Minibinder variants against a Marinilabiliaceae response regulator receiver

The binder covers a surface made mostly of helices and loops on a response regulator receiver from Marinilabiliaceae. The patch mixes aliphatic side chains with polar and charged ones, and takes in a lysine from a strand. All structures and binding effects here are computed rather than measured, so they may be mistaken.

Target sequence: MQNSSGYILVVDDSQTNNVLLEAVLSEGGYATQIAMSASEAWAMIYKDRPALILLDLLMPKISGFQLLERMKAKEAYAGIPVIIVSALSDPETARVLKDMGADDFYSKPLDIPGLLNRISQLYKAPV

Starting binder, 85 residues: SRREGMRRIEYVFEVFRDAYRESKRRIREAGGEEAERTRRRLELLMRESTSTLRSLLERLEGPALTLEFNFGEEDVTMRVVPRPQ

Predicted complex (target, then binder):
Amino acid sequence: MQNSSGYILVVDDSQTNNVLLEAVLSEGGYATQIAMSASEAWAMIYKDRPALILLDLLMPKISGFQLLERMKAKEAYAGIPVIIVSALSDPETARVLKDMGADDFYSKPLDIPGLLNRISQLYKAPV
Amino acid sequence: SRREGMRRIEYVFEVFRDAYRESKRRIREAGGEEAERTRRRLELLMRESTSTLRSLLERLEGPALTLEFNFGEEDVTMRVVPRPQ
Repeated sequence: MQNSSGYILVVDDSQTNNVLLEAVLSEGGYATQIAMSASEAWAMIYKDRPALILLDLLMPKISGFQLLERMKAKEAYAGIPVIIVSALSDPETARVLKDMGADDFYSKPLDIPGLLNRISQLYKAPV
Repeated sequence: SRREGMRRIEYVFEVFRDAYRESKRRIREAGGEEAERTRRRLELLMRESTSTLRSLLERLEGPALTLEFNFGEEDVTMRVVPRPQ
């Protein structure tokens, strides 16, 4: 029971960005899995529901929008917390993503203590 | 543990170092728009990677220490140094 505390799914098409985030999350005590595309992310969510998703929108951001929309349209996955992490700093994009169901948005360069604190508030280990 | 945290920092640096070396190779071998695009991406990578690595060290060892990076023509190295005032 306690050994099945779940994992954070990191979705980013950049290997280096994925390694950076994985290192941050490991310092916070979180297990991680990495998806390099929205398609891969969807397959992983279906196979093994994550406790939280970090969705790193670089380019193209349409794939991340599509993933978020798909998840929130299905009741089984709509409750999974999603934090957007992106180099985008446009407030209108952040508003759109939150309207689509994202739980929070962090622009880069990351406020690592703030991100980890927010993750601790949202993290939902599977039962 | 402090040892495990330091190994994590070293692993992250090696991934960054590999990406740095590959970017430098691409800039050298490509011309025009591809080289410029790669250079812009490399600049972002350098900023994000050094910021992340410094934050990881600060969480592990506290604020008295930081990382110094030496960006060479073909490679990058790092070492732990006292934080300047």

Each mutant carries one edit to the binder and is compared with the parent sequence, meaning the best design up to that point.

Glu48Arg ranks worse than the parent sequence. It reverses a charge in the binder's second helix. Neither version settles into a reliable position on the target, so no particular contact can be blamed. Glu48 stays.

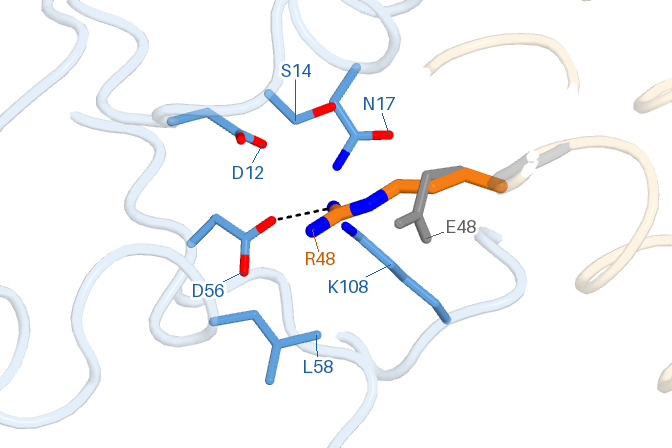
Glu48Arg, with the old binder overlaid on the new pose, the old side chain in gray, the new one in orange, and target residues including Asn17, Asp56 and Lys108 in blue. Each close-up shows one of several predicted models, with close polar atoms joined by dashes; only those that persist from model to model count as bonds in the text.

Thr52Leu scores below the parent sequence. A small polar side chain in the second helix becomes larger and hydrophobic, but the docking is uncertain before and after, leaving the drop unexplained. The edit is set aside.

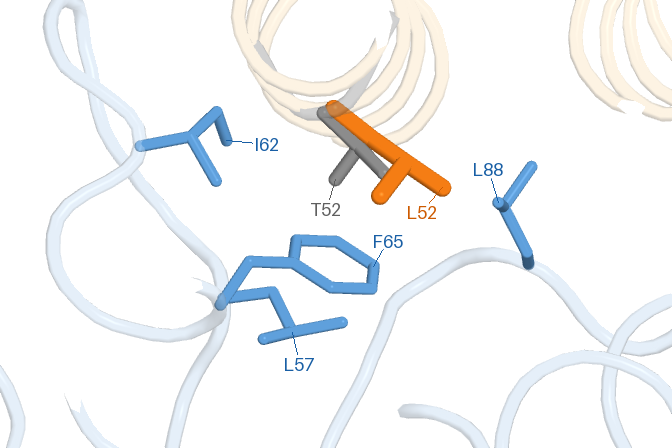
Thr52Leu near target Leu57, Ile62, Phe65 and Leu88, with the old binder overlaid on the new pose.

Arg8Glu is predicted to weaken binding. It turns a positive charge in the first helix negative. Without a dependable model of either complex, the loss cannot be tied to any target charge. Arg8 is retained.

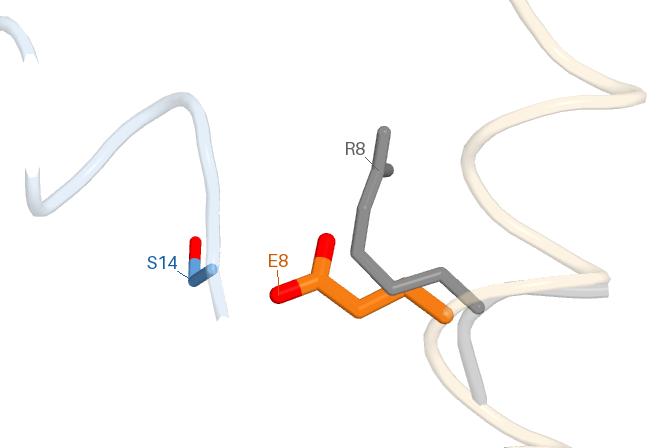
Arg8Glu near target Ser14, with the old binder overlaid on the new pose.

With Tyr11Phe, the mutant ranks worse. This first-helix edit keeps the aromatic ring and removes its hydroxyl. The binding mode remains unresolved, so what the hydroxyl contributes is unknown, and tyrosine stays.

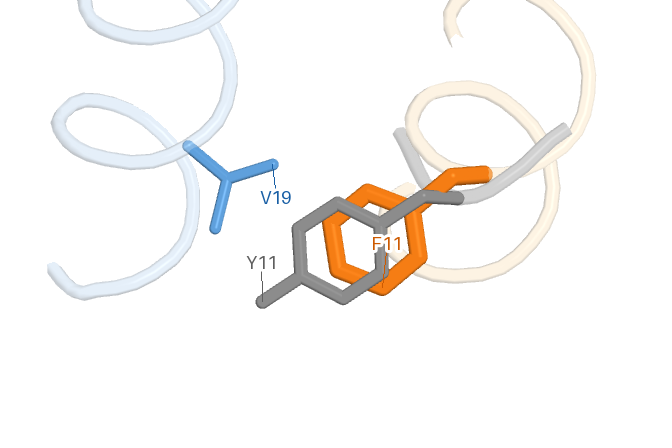
Tyr11Phe beside target Val19.

Ala19Leu scores below the parent sequence and is dropped. It adds hydrophobic bulk to the first helix, but neither design is placed firmly enough to show why that costs anything.

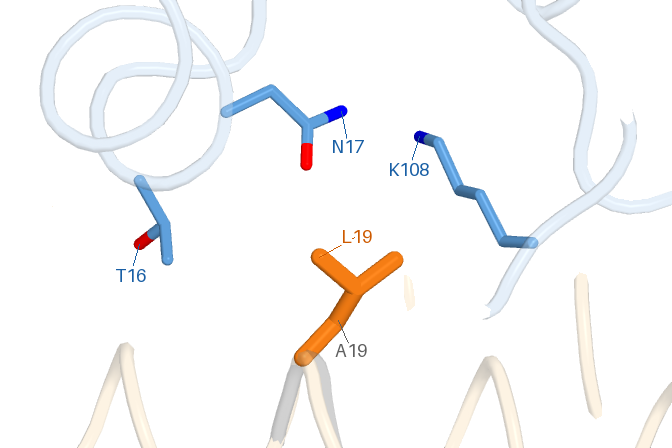
Ala19Leu near target Thr16, Asn17 and Lys108, with the old binder overlaid on the new pose.

Ser55Gln ranks far better, and the binder now takes a well-defined position. From the second helix, Gln55 hydrogen bonds to the backbone of target Leu110 and Ile112 and rests against Ile112. Glutamine reaches farther than serine, and its amide can both donate and accept hydrogen bonds, which probably lets it anchor the helix to this exposed stretch of main chain. This mutant becomes the parent sequence.

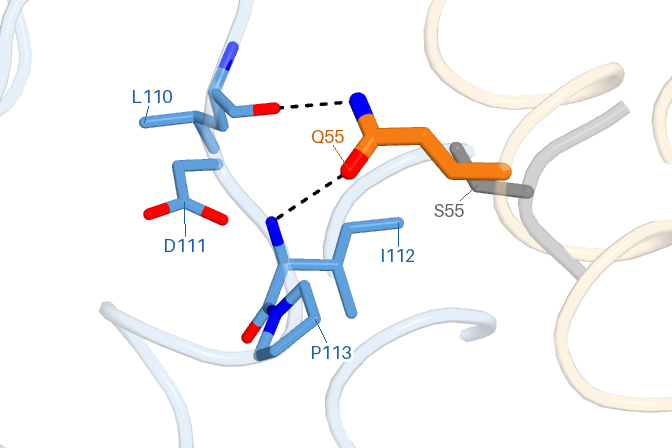
Ser55Gln with target Leu110, Asp111, Ile112 and Pro113.

Arg26Leu leaves the ranking about the same. Neither side chain makes a lasting contact with the target from this first-helix position, which may be why losing the charge matters little. The parent sequence keeps Arg26.

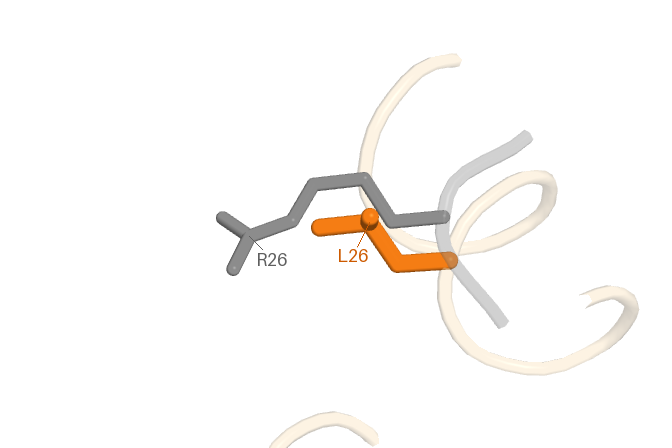
Arg26Leu, with no target residue near enough to be drawn.

Leu60Ile is predicted to strengthen binding. Leu60, in the second helix, has no consistent target partner, whereas Ile60 lies against target Glu27. Nearby, binder Leu56 gains contact with target Val24 and Glu27, and binder Arg59 forms a hydrogen bond to the backbone of that glutamate. Moving the side-chain branch closer to the main chain may seat this part of the helix more closely. The edit is carried forward.

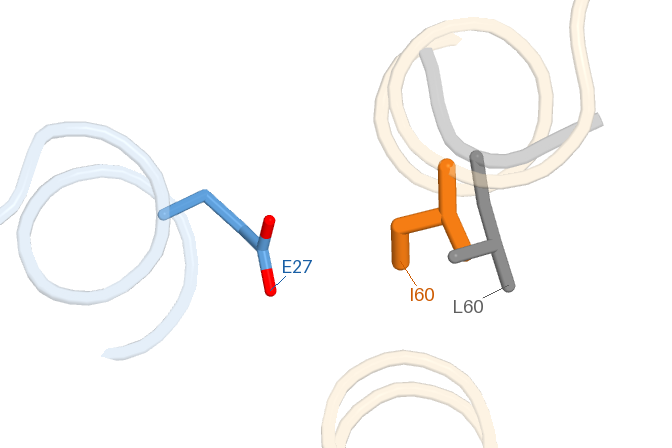
Leu60Ile beside target Glu27.

Val15Tyr scores far below the parent sequence. Val15, in the first helix, fits against target Thr16 and Val19, and with tyrosine there the binder no longer docks reliably. The likely reason is that a large phenolic ring cannot fit where the binder and target helices meet. Valine stays.

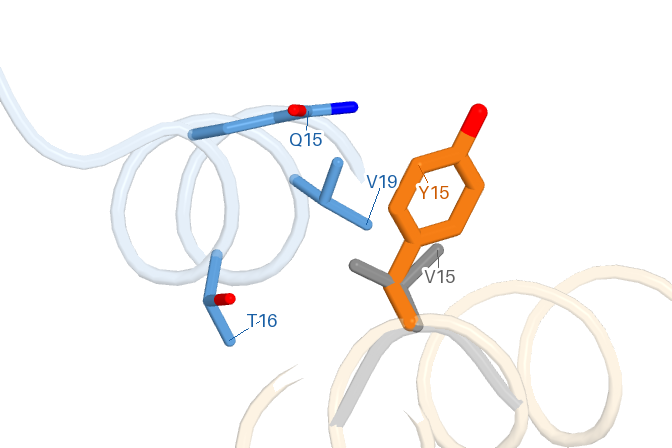
Val15Tyr overlaid on the earlier design's pose, with target Gln15, Thr16 and Val19.

The Glu48Asn mutant ranks better. Glu48 lies against target Lys108 and hydrogen bonds to the backbone of target Leu110, while Asn48 keeps the lysine contact and bonds to target Asn17. Binder Phe16 also meets target Thr16, although binder Arg59 loses its hydrogen bond and packing with target Glu27. A short neutral amide seems to suit this polar site better than a longer acid, even with a lysine alongside. Asn48 joins the parent sequence.

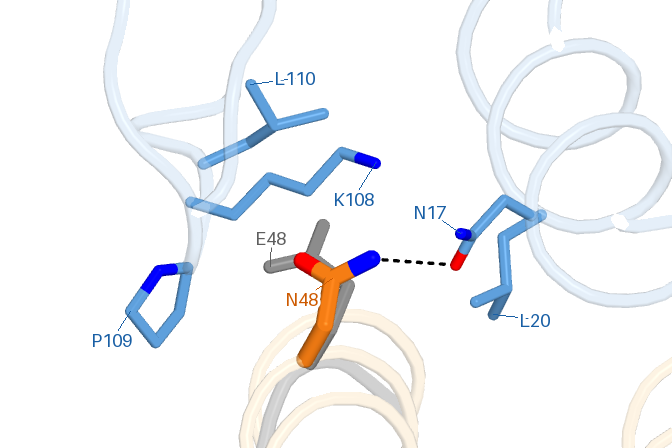
Glu48Asn among target Asn17, Leu20, Lys108, Pro109 and Leu110.

Arg47Glu scores about level with the parent sequence. In the second helix, Arg47 only grazes target Pro109, and Glu47 leans on it more fully. Neither the closer contact nor the reversed charge shows up as a net gain, so Arg47 remains.

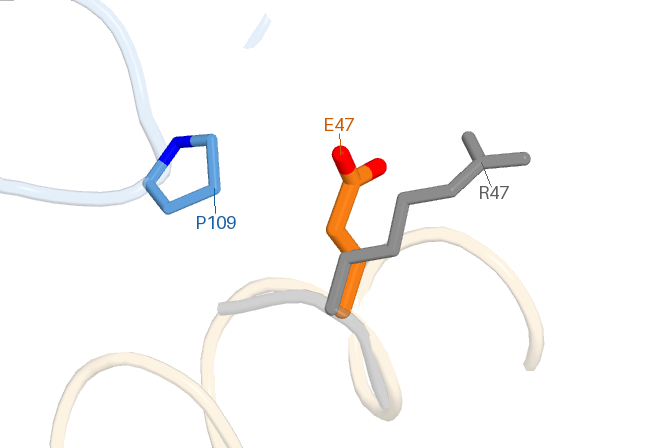
Arg47Glu beside target Pro109.

Leu45Met makes little difference to predicted binding. Both side chains reach from the second helix to target Thr16, and as hydrophobic residues of similar size they appear to do the same job. Leucine is kept.

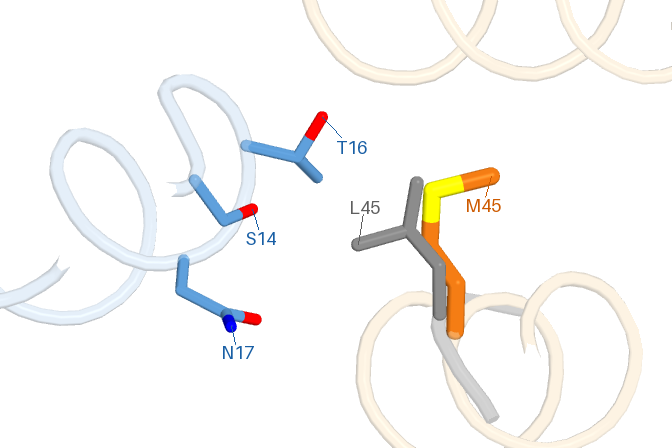
Leu45Met with target Ser14, Thr16 and Asn17.

Gln55Leu ranks far worse. Leucine still touches target Ile112, but its side chain cannot make the hydrogen bonds to the backbone of target Leu110 and Ile112. Binder Leu44 also parts from target Ala87, and binder Ser51 from target Pro109. This suggests that the amide holds a longer stretch of the second helix in place, which hydrophobic contact alone does not achieve. Gln55 stays.

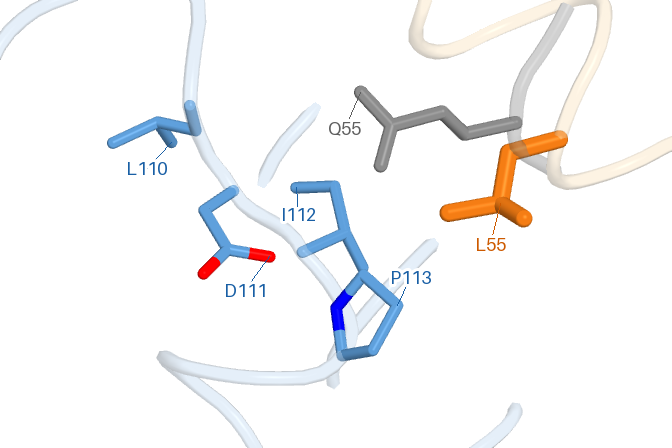
Gln55Leu with target Leu110, Asp111, Ile112 and Pro113.

With Leu44Glu, the ranking is essentially unchanged. Either residue at this second-helix position sits against target Ala87. The methylene groups of glutamate may supply all the nonpolar surface that so small a partner needs. The edit is not adopted.

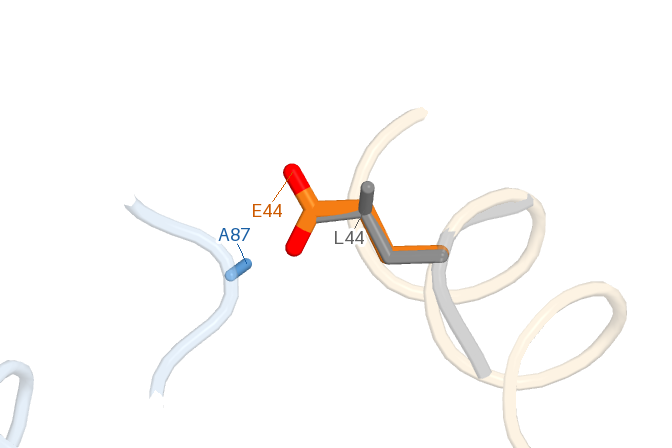
Leu44Glu beside target Ala87.

Asn48Arg is predicted to weaken binding. Arginine gives up the hydrogen bond to target Asn17, stretches along target Leu20, Lys108 and Leu110, and forms a salt bridge with target Asp56. Elsewhere, binder Arg8 gains a hydrogen bond to target Ser26 and binder Arg59 meets target Ile112, while binder Ser51 leaves target Pro109. The new side chain also puts positive charge close to target Lys108. That repulsion, together with the lost bond, plausibly outweighs the added contacts, and it would fit the earlier result for Glu48Arg. Asn48 is retained.

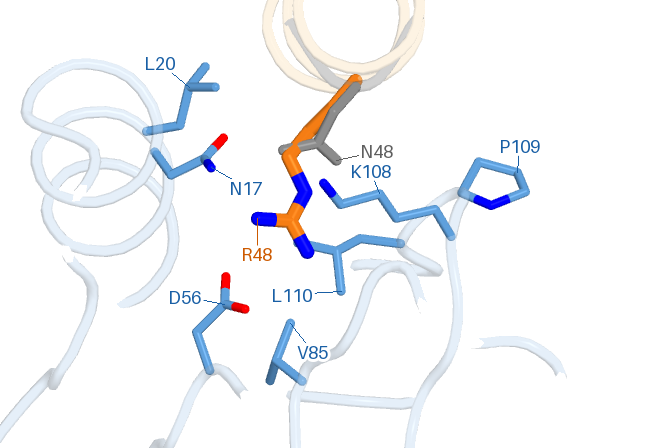
Asn48Arg among target residues including Asn17, Leu20, Asp56, Lys108 and Leu110.

Ser49Val scores above the parent sequence. Serine and valine alike only brush target Thr16 and Leu20, so direct contact does not explain the gain. The changes lie farther along the second helix, where binder Thr52 meets target Ile112 and binder Leu53 meets target Leu20, while binder Leu56 loses target Ala23. Valine may subtly alter how the helix sits on these hydrophobic residues. The edit is carried forward.

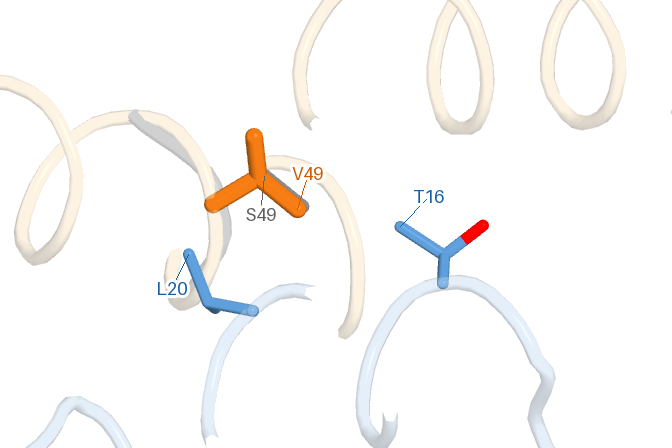
Ser49Val with target Thr16 and Leu20.

The Gln55Phe mutant ranks worse. The ring covers target Ile112 and Pro113 but forfeits glutamine's hydrogen bonds to the target backbone. Binder Asn48 also loses its bond to target Asn17, and binder Ser51 and Leu56 lose contact with target Pro109 and Ile112, respectively. As with leucine, added nonpolar surface appears to be a poor trade for the amide. The parent sequence keeps glutamine.

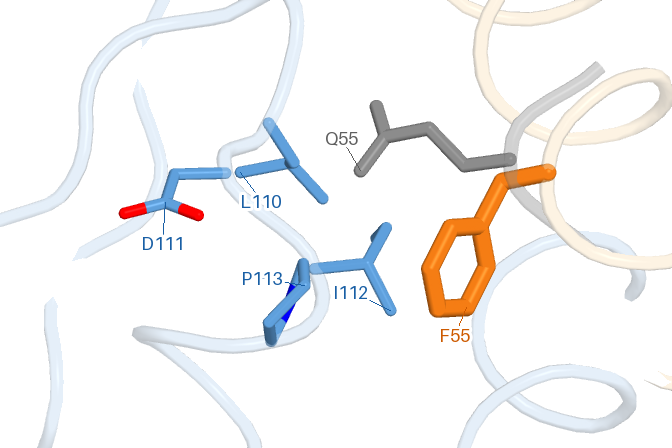
Gln55Phe with target Leu110, Asp111, Ile112 and Pro113.

Arg41His ranks about even with the parent sequence. Arg41, in the second helix, forms a salt bridge with target Asp13, whereas histidine finds no stable partner. The bridge apparently adds little, as is common for ion pairs that compete with water. Arg41 remains.

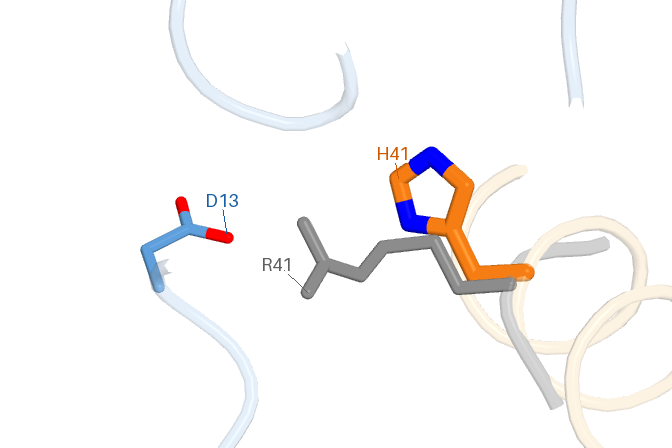
Arg41His beside target Asp13.

The best design of the series is Glu48Asn + Ser49Val + Ser55Gln + Leu60Ile. It ranks far better than the starting binder, and its interface is predicted with confidence.

Final sequence: SRREGMRRIEYVFEVFRDAYRESKRRIREAGGEEAERTRRRLELLMRNVTSTLRQLLERIEGPALTLEFNFGEEDVTMRVVPRPQ

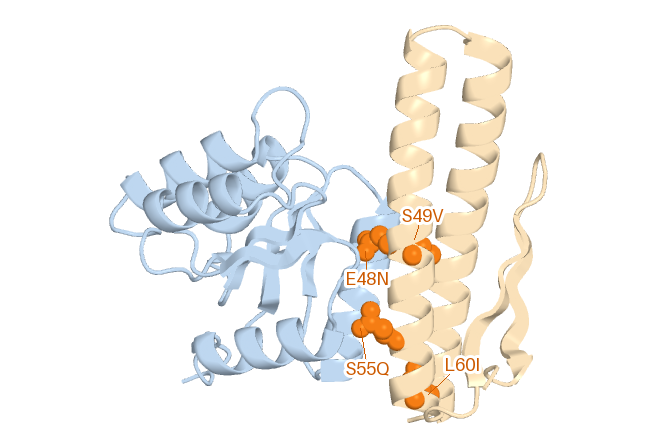
The whole final complex, with the target in pale blue, the binder in pale orange, and the side chains that differ from the start as orange spheres.

Against this target, the predictions favor neutral amides on the binder's second helix, flanked by close hydrophobic packing. The clearest preference is for glutamine at position 55, bonded to the backbone of target Leu110 and Ile112; serine, leucine and phenylalanine all rank below it. Position 48 favors asparagine over glutamate or arginine. In the final model it lies against target Lys108 and bonds to target Asn17 as well as the Leu110 backbone.

Around these amides, binder Thr52, Leu53 and Leu56 cover target Leu20, Val24 and Ile112. The branched residues Val49 and Ile60 are favored, perhaps partly for how they seat their neighbors. On the first helix, binder Tyr11, Val12, Val15 and Phe16 cover the surface around target Thr16 and Val19, and binder Arg8 pairs with target Glu27. Binder positions 26, 41, 44, 45 and 47 each tolerate the one alternative tried.

The predictions argue against a bulky ring at binder position 15, a long positive side chain at position 48 next to target Lys108, and giving up the hydrogen bonds of Gln55 for more hydrophobic surface.